# Designing a minibinder against a 2TM domain-containing protein

The target is a 2TM domain-containing protein from Pseudomonadota.

Target sequence: MTDDAELRRLAVRRADMKLGFRTHLMAYAIVNAGLALINILTSPGDWWVQWPMFGWGLGLVAHGAVVYFDGEGVRDRMIEAELEKLRQKR

Starting binder sequence: GLHPHGGGGDDDEEEEKKLKRVIMLLISYLMSAIGLIELLTLYLPVREEVKEEPSERSLKAHKVAKIAVILSIIHHILQIILIIKAIIDYLN

The predicted pose of the binder on its target:
């Protein structure tokens, strides 16, 4: 039987990681919008903003994959919960 | 006749544009490097997790992160090529 307090800790940790990803996504959007504006104002017709957009975008994709697929804290939390169950229920 | 270079005033303006392109490409590379650093900070822990205790979820994260790292490396190589080309163009 899974401890309700442990499920809540897991849920809090996952929510924190998802919030971190949403913050990263917002920062990405704001920075790239600013870079695009700078590109238009300084060198219209000579586009360079696509290079950092793609490079940083790859980092954003990996961040989302880790948060939504794995969540390092989820693995650690589940390991501890299983060990506690085995120790107590045996 | 053919004249590959413009007049004196036009040469100064053209040189300024070439320098600006080199500077912007260098700045773009630095911004992209942040993405690669971020990718490595995410990939390495996931890689170690898969080695110790693989699960369906951790294997999915590892695959996505690995592909992203490979693509980021290729992307950086292309950017370096563009920077070198821009520098050569500026010096000529």

Every structure here, and every call on whether a mutation strengthens, weakens or preserves binding, is computed rather than measured.

## 1. L39F/L42M

From what the model says, L39F/L42M likely diminishes binding. Both leucines sit on the binder's first helix, L39 against target L58, G59 and A62, and L42 against target A62, H63 and V66. The mutant cannot be placed reliably on the target. A phenylalanine at 39 may be too bulky so near the target backbone, though the methionine could share the blame. The starting design stays as the baseline.

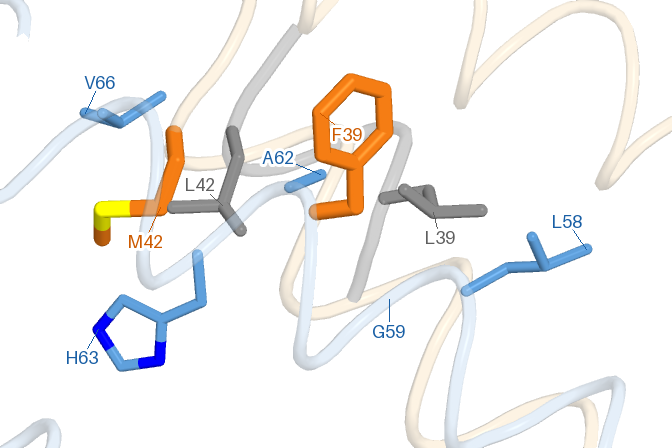
L39F and L42M near target L58, G59, A62, H63 and V66, with old side chains gray, new ones orange and target residues blue. Each close-up shows one of several predicted models, with close polar atoms joined by dashes; some don't hold up in repeat predictions, and the text doesn't count them.

## 2. R57N/V64I

Introduce R57N/V64I on the second helix and what you get is essentially no shift in predicted binding. Binder R57 hydrogen bonds to the backbone of target Y68 and F69; asparagine gives up those bonds but still touches F69. Isoleucine at 64 meets target A65 and F69 just as valine does. The arginine's hydrogen bonds look dispensable, and neither mutation is kept.

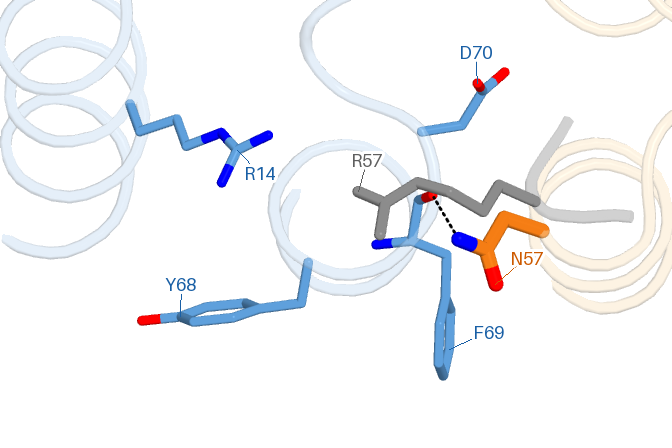
R57N beside target R14, Y68, F69 and D70.

## 3. R57N/A68I

For R57N/A68I, the computed call on binding is unfavorable. Binder A68, on the second helix, only grazes target L58 and A62, and the mutant gives no trustworthy complex to inspect. Since R57N is tolerated in mutant 2, suspicion falls on the larger, branched isoleucine, at least with these neighbors. The baseline stands.

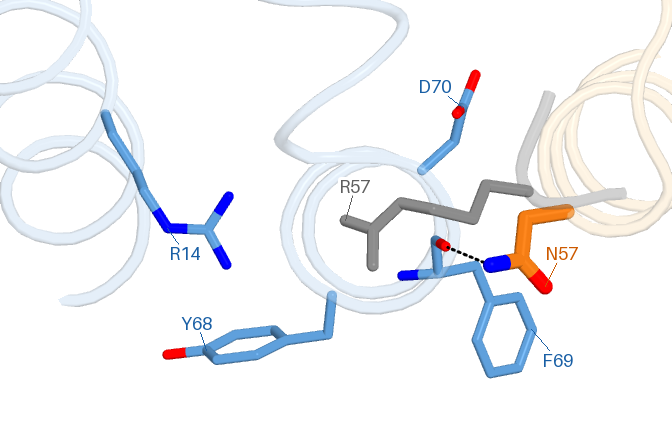
The R57N part of this mutant, with target R14, Y68, F69 and D70.

## 4. S32Q/E49L

The model suggests that S32Q/E49L weakens binding, so it is dropped. On the first helix, S32 hydrogen bonds to the backbone of target W51, while E49 lies near the like-charged target D70. Removing that repulsion sounds helpful, but the mutant has no dependable binding mode. Perhaps glutamine is too long for the space serine occupies.

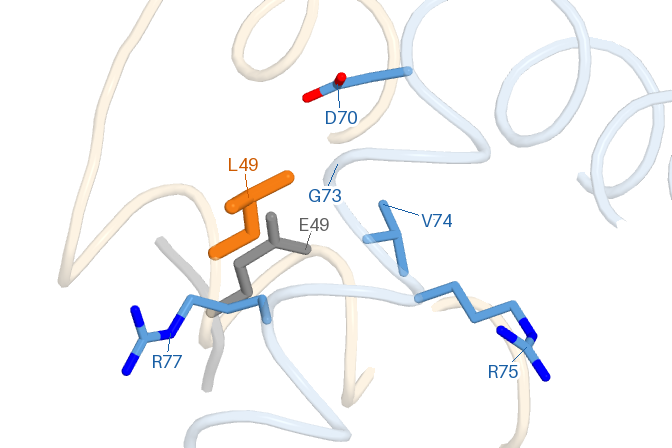
E49L among target D70, G73, V74, R75 and R77.

## 5. R57N/I80T

Make R57N/I80T and predicted binding stays about where it is. Binder N57 touches target F69 and this time keeps the hydrogen bond to its backbone, losing the one to Y68. Position 80, on the second helix, makes no lasting target contact as either residue. Little changes at the interface, and the baseline is retained.

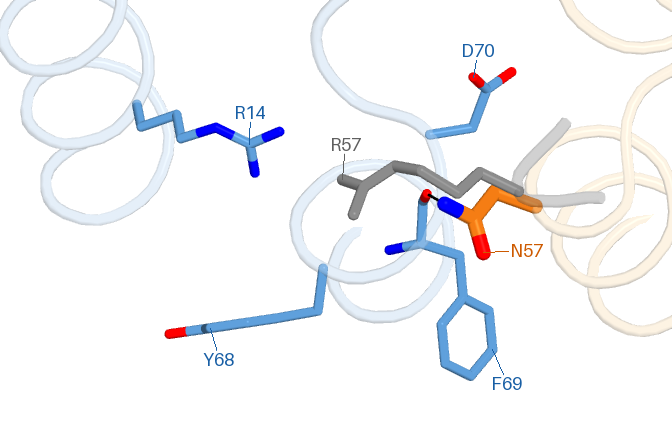
Binder mutation R57N near target Y68, F69 and D70.

## 6. G35N/E38L

G35N/E38L is evaluated for binding, and the prediction is unfavorable. In the first helix, G35 lightly touches target G55 and W56, and E38 rests against target H24 and hydrogen bonds to it. Leucine's side chain cannot make that bond, and asparagine adds bulk where the helices come close. Either could explain why the mutant fails to dock convincingly. Both are discarded.

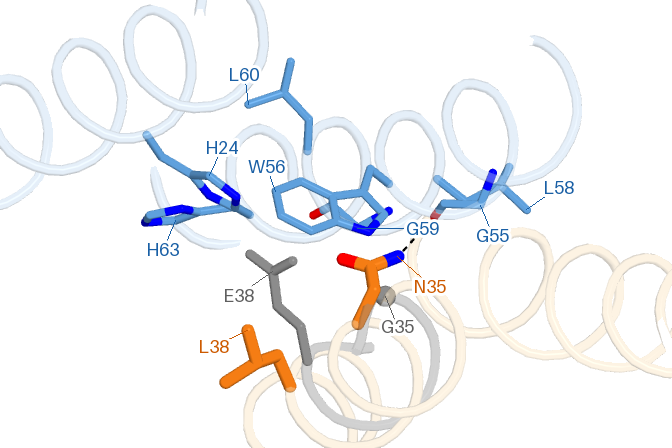
G35N and E38L facing target H24, G55, W56 and G59.

## 7. L25V/V64I/A68K

Going by the model, L25V/V64I/A68K likely lowers binding. In the baseline, first-helix L25 skims target W51, V64 meets target A65 and F69, and A68 lies by target L58 and A62. The mutant's placement is uncertain. With V64I tolerated earlier, a charged lysine in a nonpolar patch is a plausible culprit, though L25V is not cleared. Nothing carries forward.

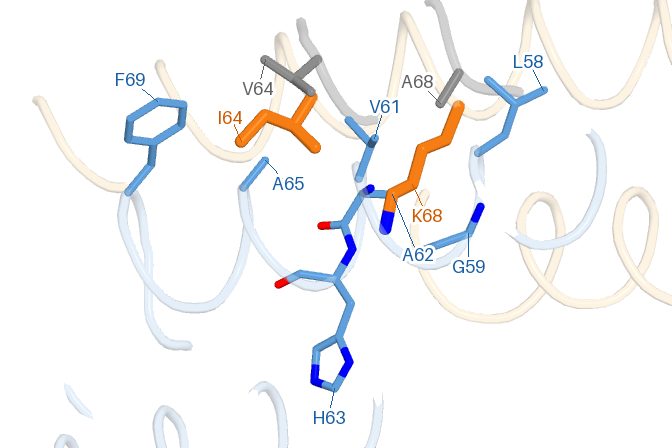
A68K and V64I, laid onto the earlier design's pose, near target L58, V61, A62, A65 and F69.

## 8. L25S/L39M/L42V

Introduce L25S/L39M/L42V and you get a decline in expected binding. Three first-helix leucines go at once: L25 at the edge of target W51, and L39 and L42 along the target stretch from L58 to V66. No reliable complex emerges. Serine and valine offer less nonpolar surface, which may be the cost, but the effects cannot be separated. The baseline holds.

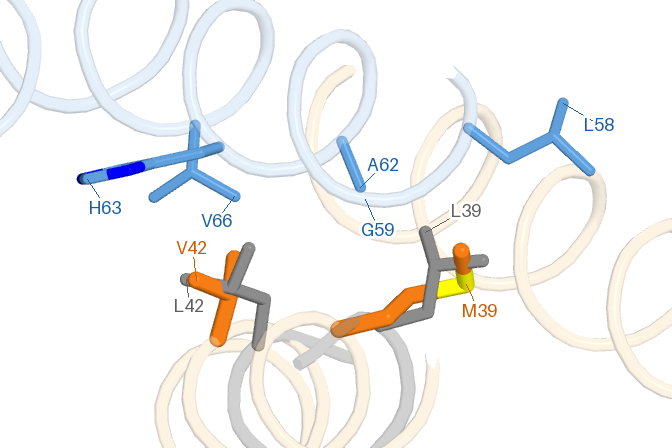
L39M and L42V opposite target L58, G59, A62, H63 and V66.

## 9. G35Y/E53D

The modelled verdict on G35Y/E53D is unfavorable, and the pair is set aside. Binder E53 is a loop residue without a stable target contact, so position 35 is the likelier cause. The mutant's pose is unresolved, but a tyrosine ring replacing glycine opposite target G55 and W56 could well hold the helices apart. That would also fit mutant 6.

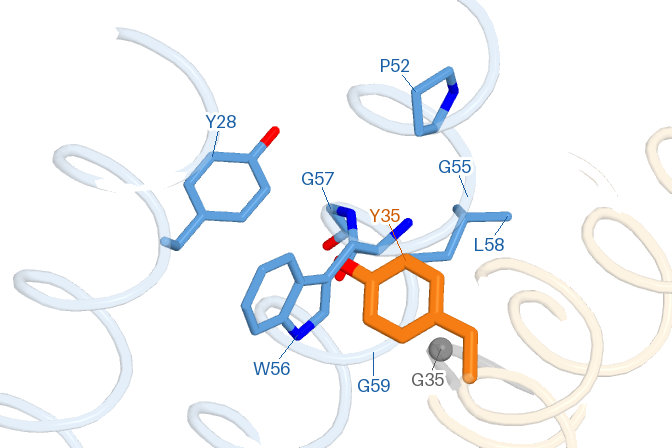
G35Y, laid onto the earlier design's pose, with target Y28, P52, G55, W56 and G59.

## 10. S28T/L42F

From what the model says, S28T/L42F likely enhances binding. On the first helix, threonine at 28 keeps serine's contact with target P52 and also reaches W48. Phenylalanine at 42 lies against target A62 and H63, although leucine's V66 contact is absent in this structure. A broad ring may cover that patch better, but either mutation could contribute. This becomes the baseline.

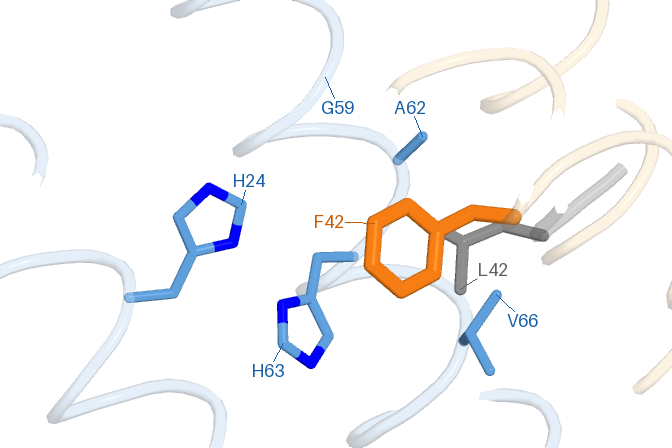
L42F with target H24, G59, A62, H63 and V66.

## 11. G35M/A65M/H75I

Put in G35M/A65M/H75I and predicted binding falls steeply, leaving no credible docked structure. On the second helix, binder A65 just brushes target A62, while H75 nestles against target W51 and F54 and hydrogen bonds to the W51 backbone. Isoleucine cannot supply that bond, and methionine again fills the space that binder G35 leaves open. Both could hurt, and all three mutations are rejected.

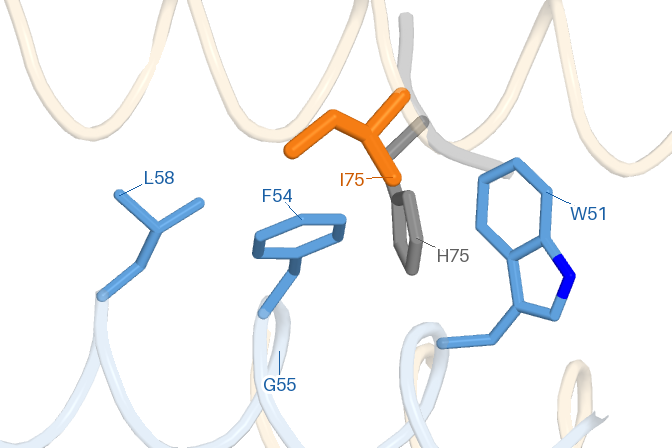
H75I beside target W51, F54, G55 and L58.

## 12. K20R/L39A

Assessed for binding, K20R/L39A gets a favorable prediction and becomes the baseline. First-helix K20 has no persistent contact in mutant 10, and arginine only grazes target T42 and S43. Alanine at 39 trades leucine's packing against target L58 and G59 for a light touch.

Elsewhere, binder I34 gains contact with target W56, and binder E38 hydrogen bonds to it. Binder T28 swaps target W48 for W51, while binder M31 and S32 lose their hydrogen bonds to target W56 and W51, respectively. A smaller residue at 39 may let the helix settle differently, consistent with phenylalanine and methionine appearing in poorer mutants, though K20R may contribute too.

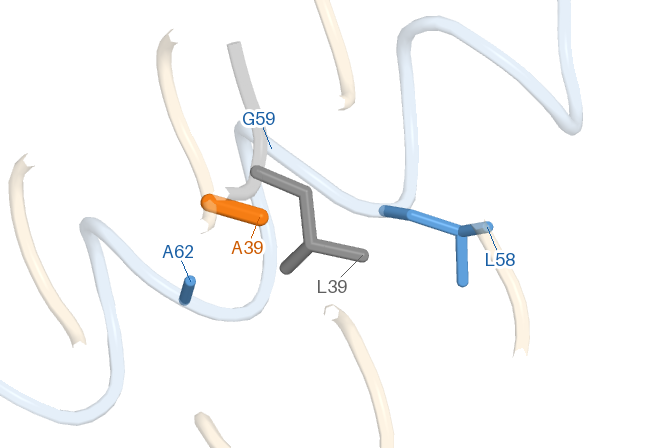
L39A opposite target L58, G59 and A62.

## 13. F42L/R57N/A68I

According to the model, F42L/R57N/A68I likely reduces binding. Leucine at 42 touches target A62, H63 and V66, as phenylalanine now does. N57 retains only a glancing contact with target F69. I68 extends from target L58 to V61 and A62, while binder S72 loses its contact with L58. These mixed changes do not identify a cause, and the baseline is unchanged.

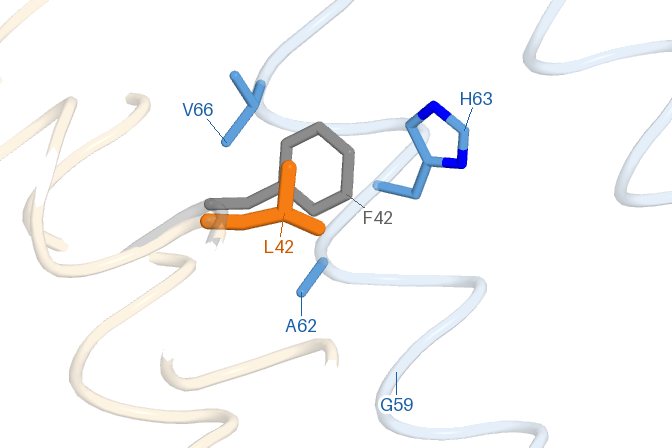
F42L near target G59, A62, H63 and V66.

## 14. S32T/E38Y/F42H

With S32T/E38Y/F42H, what you get is a large drop in computed binding. In the baseline, S32 sits against target G55, E38 hydrogen bonds to target H24 and W56, and F42 covers target A62, H63 and V66. The model cannot seat the mutant with any certainty. Tyrosine probably fits the glutamate's site poorly, and histidine is a smaller, more polar ring than phenylalanine. None of the three is kept.

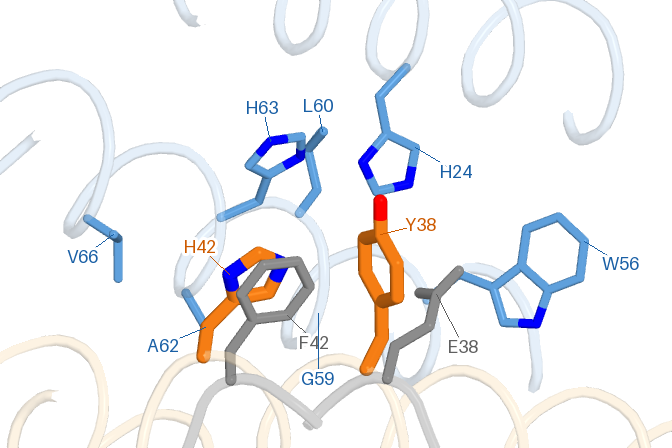
E38Y and F42H with target H24, W56, G59, A62, H63 and V66.

## 15. M24S/K60F

The predicted effect of M24S/K60F on binding is neutral. Position 24 on the first helix still touches target W48, and position 60 on the second still touches target F69. Both sites seem tolerant of quite different side chains, unless a gain at one masks a loss at the other. The baseline stays.

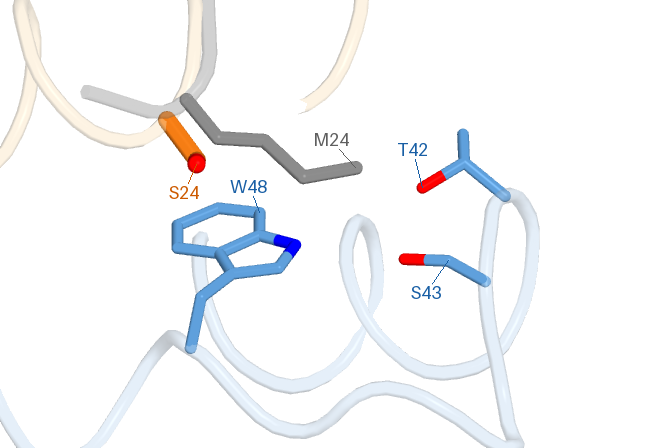
M24S beside target T42, S43 and W48.

## 16. T28S/A65L/A68I

The model indicates that T28S/A65L/A68I likely strengthens binding, and all three carry forward. Binder L65 turns a faint touch into packing against target A62 and V66, and I68 spans target L58, V61 and A62. S28 keeps target P52 but releases W51, whose backbone regains its hydrogen bond from binder S32. Binder E38 loses some packing, and E49 is no longer close to target D70.

Filling out the second helix's nonpolar face is a reasonable explanation. However, A68I also appears in mutants 3 and 13, which fare worse, so any benefit seems to depend on the surrounding residues.

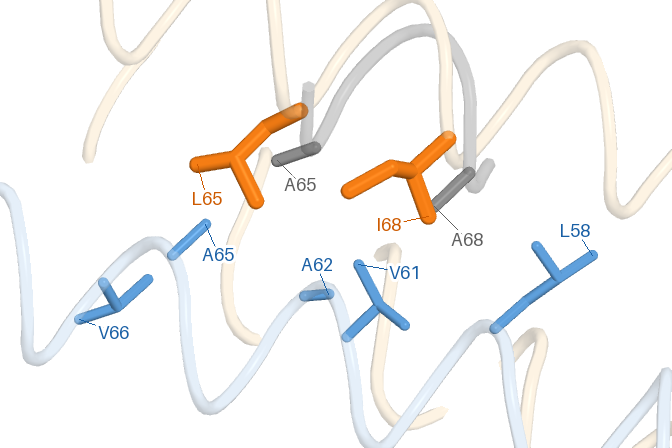
Binder A65L and A68I facing target L58, V61, A62, A65 and V66.

## 17. S28E/F42L

Introduce S28E/F42L and the result is a sharp decline in predicted binding, so the baseline remains. Both positions keep their target partners, P52 for 28 and A62, H63 and V66 for 42. But binder R21 loses its salt bridge to target D46, binder S32 lets go of target W51 and G55, and binder E49 again approaches target D70. A long, charged residue at 28 may displace the first helix, although F42L, shared with mutant 13, is also suspect.

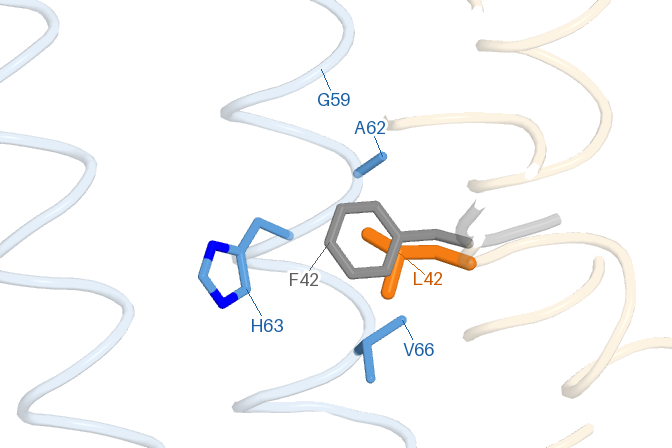
F42L alongside target G59, A62, H63 and V66.

## 18. R57Y/K60I/Q79I

R57Y/K60I/Q79I is evaluated for binding, and the computed call is strongly unfavorable. On the second helix, Y57 and I60 still meet target F69, and I79 still meets target W51. Position 57 loses target E72, binder A61 and V64 come away from F69, and binder E49 nears target D70. The helix may be shifting, but the contacts do not fully explain so large a drop. The mutant is discarded.

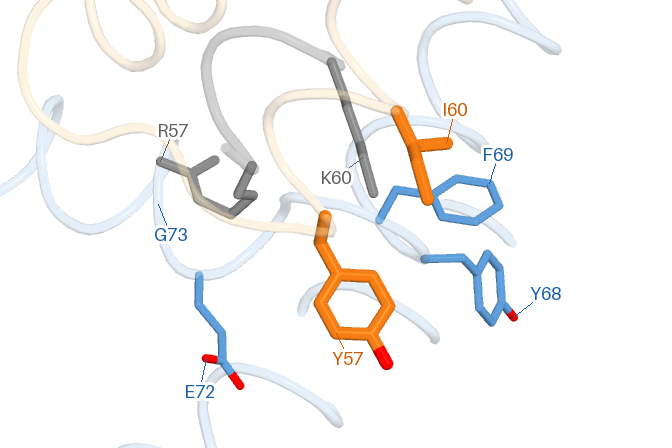
R57Y and K60I around target Y68, F69, E72 and G73.

## 19. M31I/I68L

From what the model says, M31I/I68L likely improves binding, and both are kept. First-helix I31 contacts target L35, P52 and W56, as methionine does, while L68 holds target V61 and A62 but gives up L58. Binder R21, E38 and H75 gain packing against target D46, G59 and G55, respectively. Both swaps change shape while staying nonpolar, which suggests a closer overall fit, though neither can be credited alone.

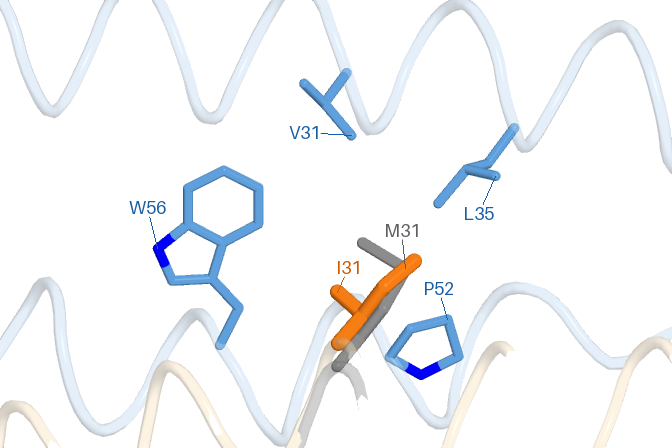
M31I among target V31, L35, P52 and W56.

## What this target wants from a binder

The best design is mutant 19, which differs from the start by K20R/M31I/L39A/L42F/A65L/A68L and is predicted to bind far better, with a confidently modelled interface.

Final binder sequence: GLHPHGGGGDDDEEEEKKLRRVIMLLISYLISAIGLIEALTFYLPVREEVKEEPSERSLKAHKVLKILVILSIIHHILQIILIIKAIIDYLN

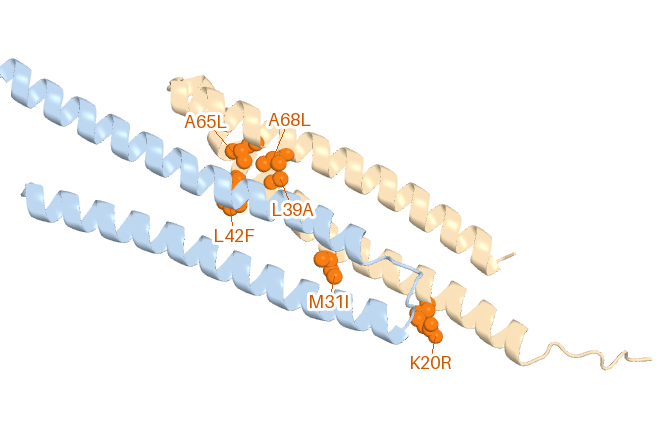
The whole final complex, with the target pale blue, the binder pale orange and side chains that differ from the start as orange spheres.

The predictions favor two helices whose side chain sizes complement a largely nonpolar target surface. That means small residues where the first helix passes target P52, G55 and G59: serine or threonine at binder 28, serine at 32, glycine at 35 and alanine at 39. Larger nonpolar residues belong around them, with binder I31 and I34 against target W56, and binder F42, L65, L68 and L71 along the target stretch from L58 to V66.

The favored polar links run from binder R20 to the target T42 backbone, R21 to target D46, E38 to target H24, and S32 and H75 to the target W51 backbone. Binder positions 24, 57, 60 and 64 tolerate some substitutions, although changing 57, 60 and 79 together to more hydrophobic residues fares badly.

The predictions argue against bulk at binder 35 or 39, charge at 28 or 68, and replacing E38, F42 or H75. Since every mutant combines mutations, each of these single-position preferences remains an inference.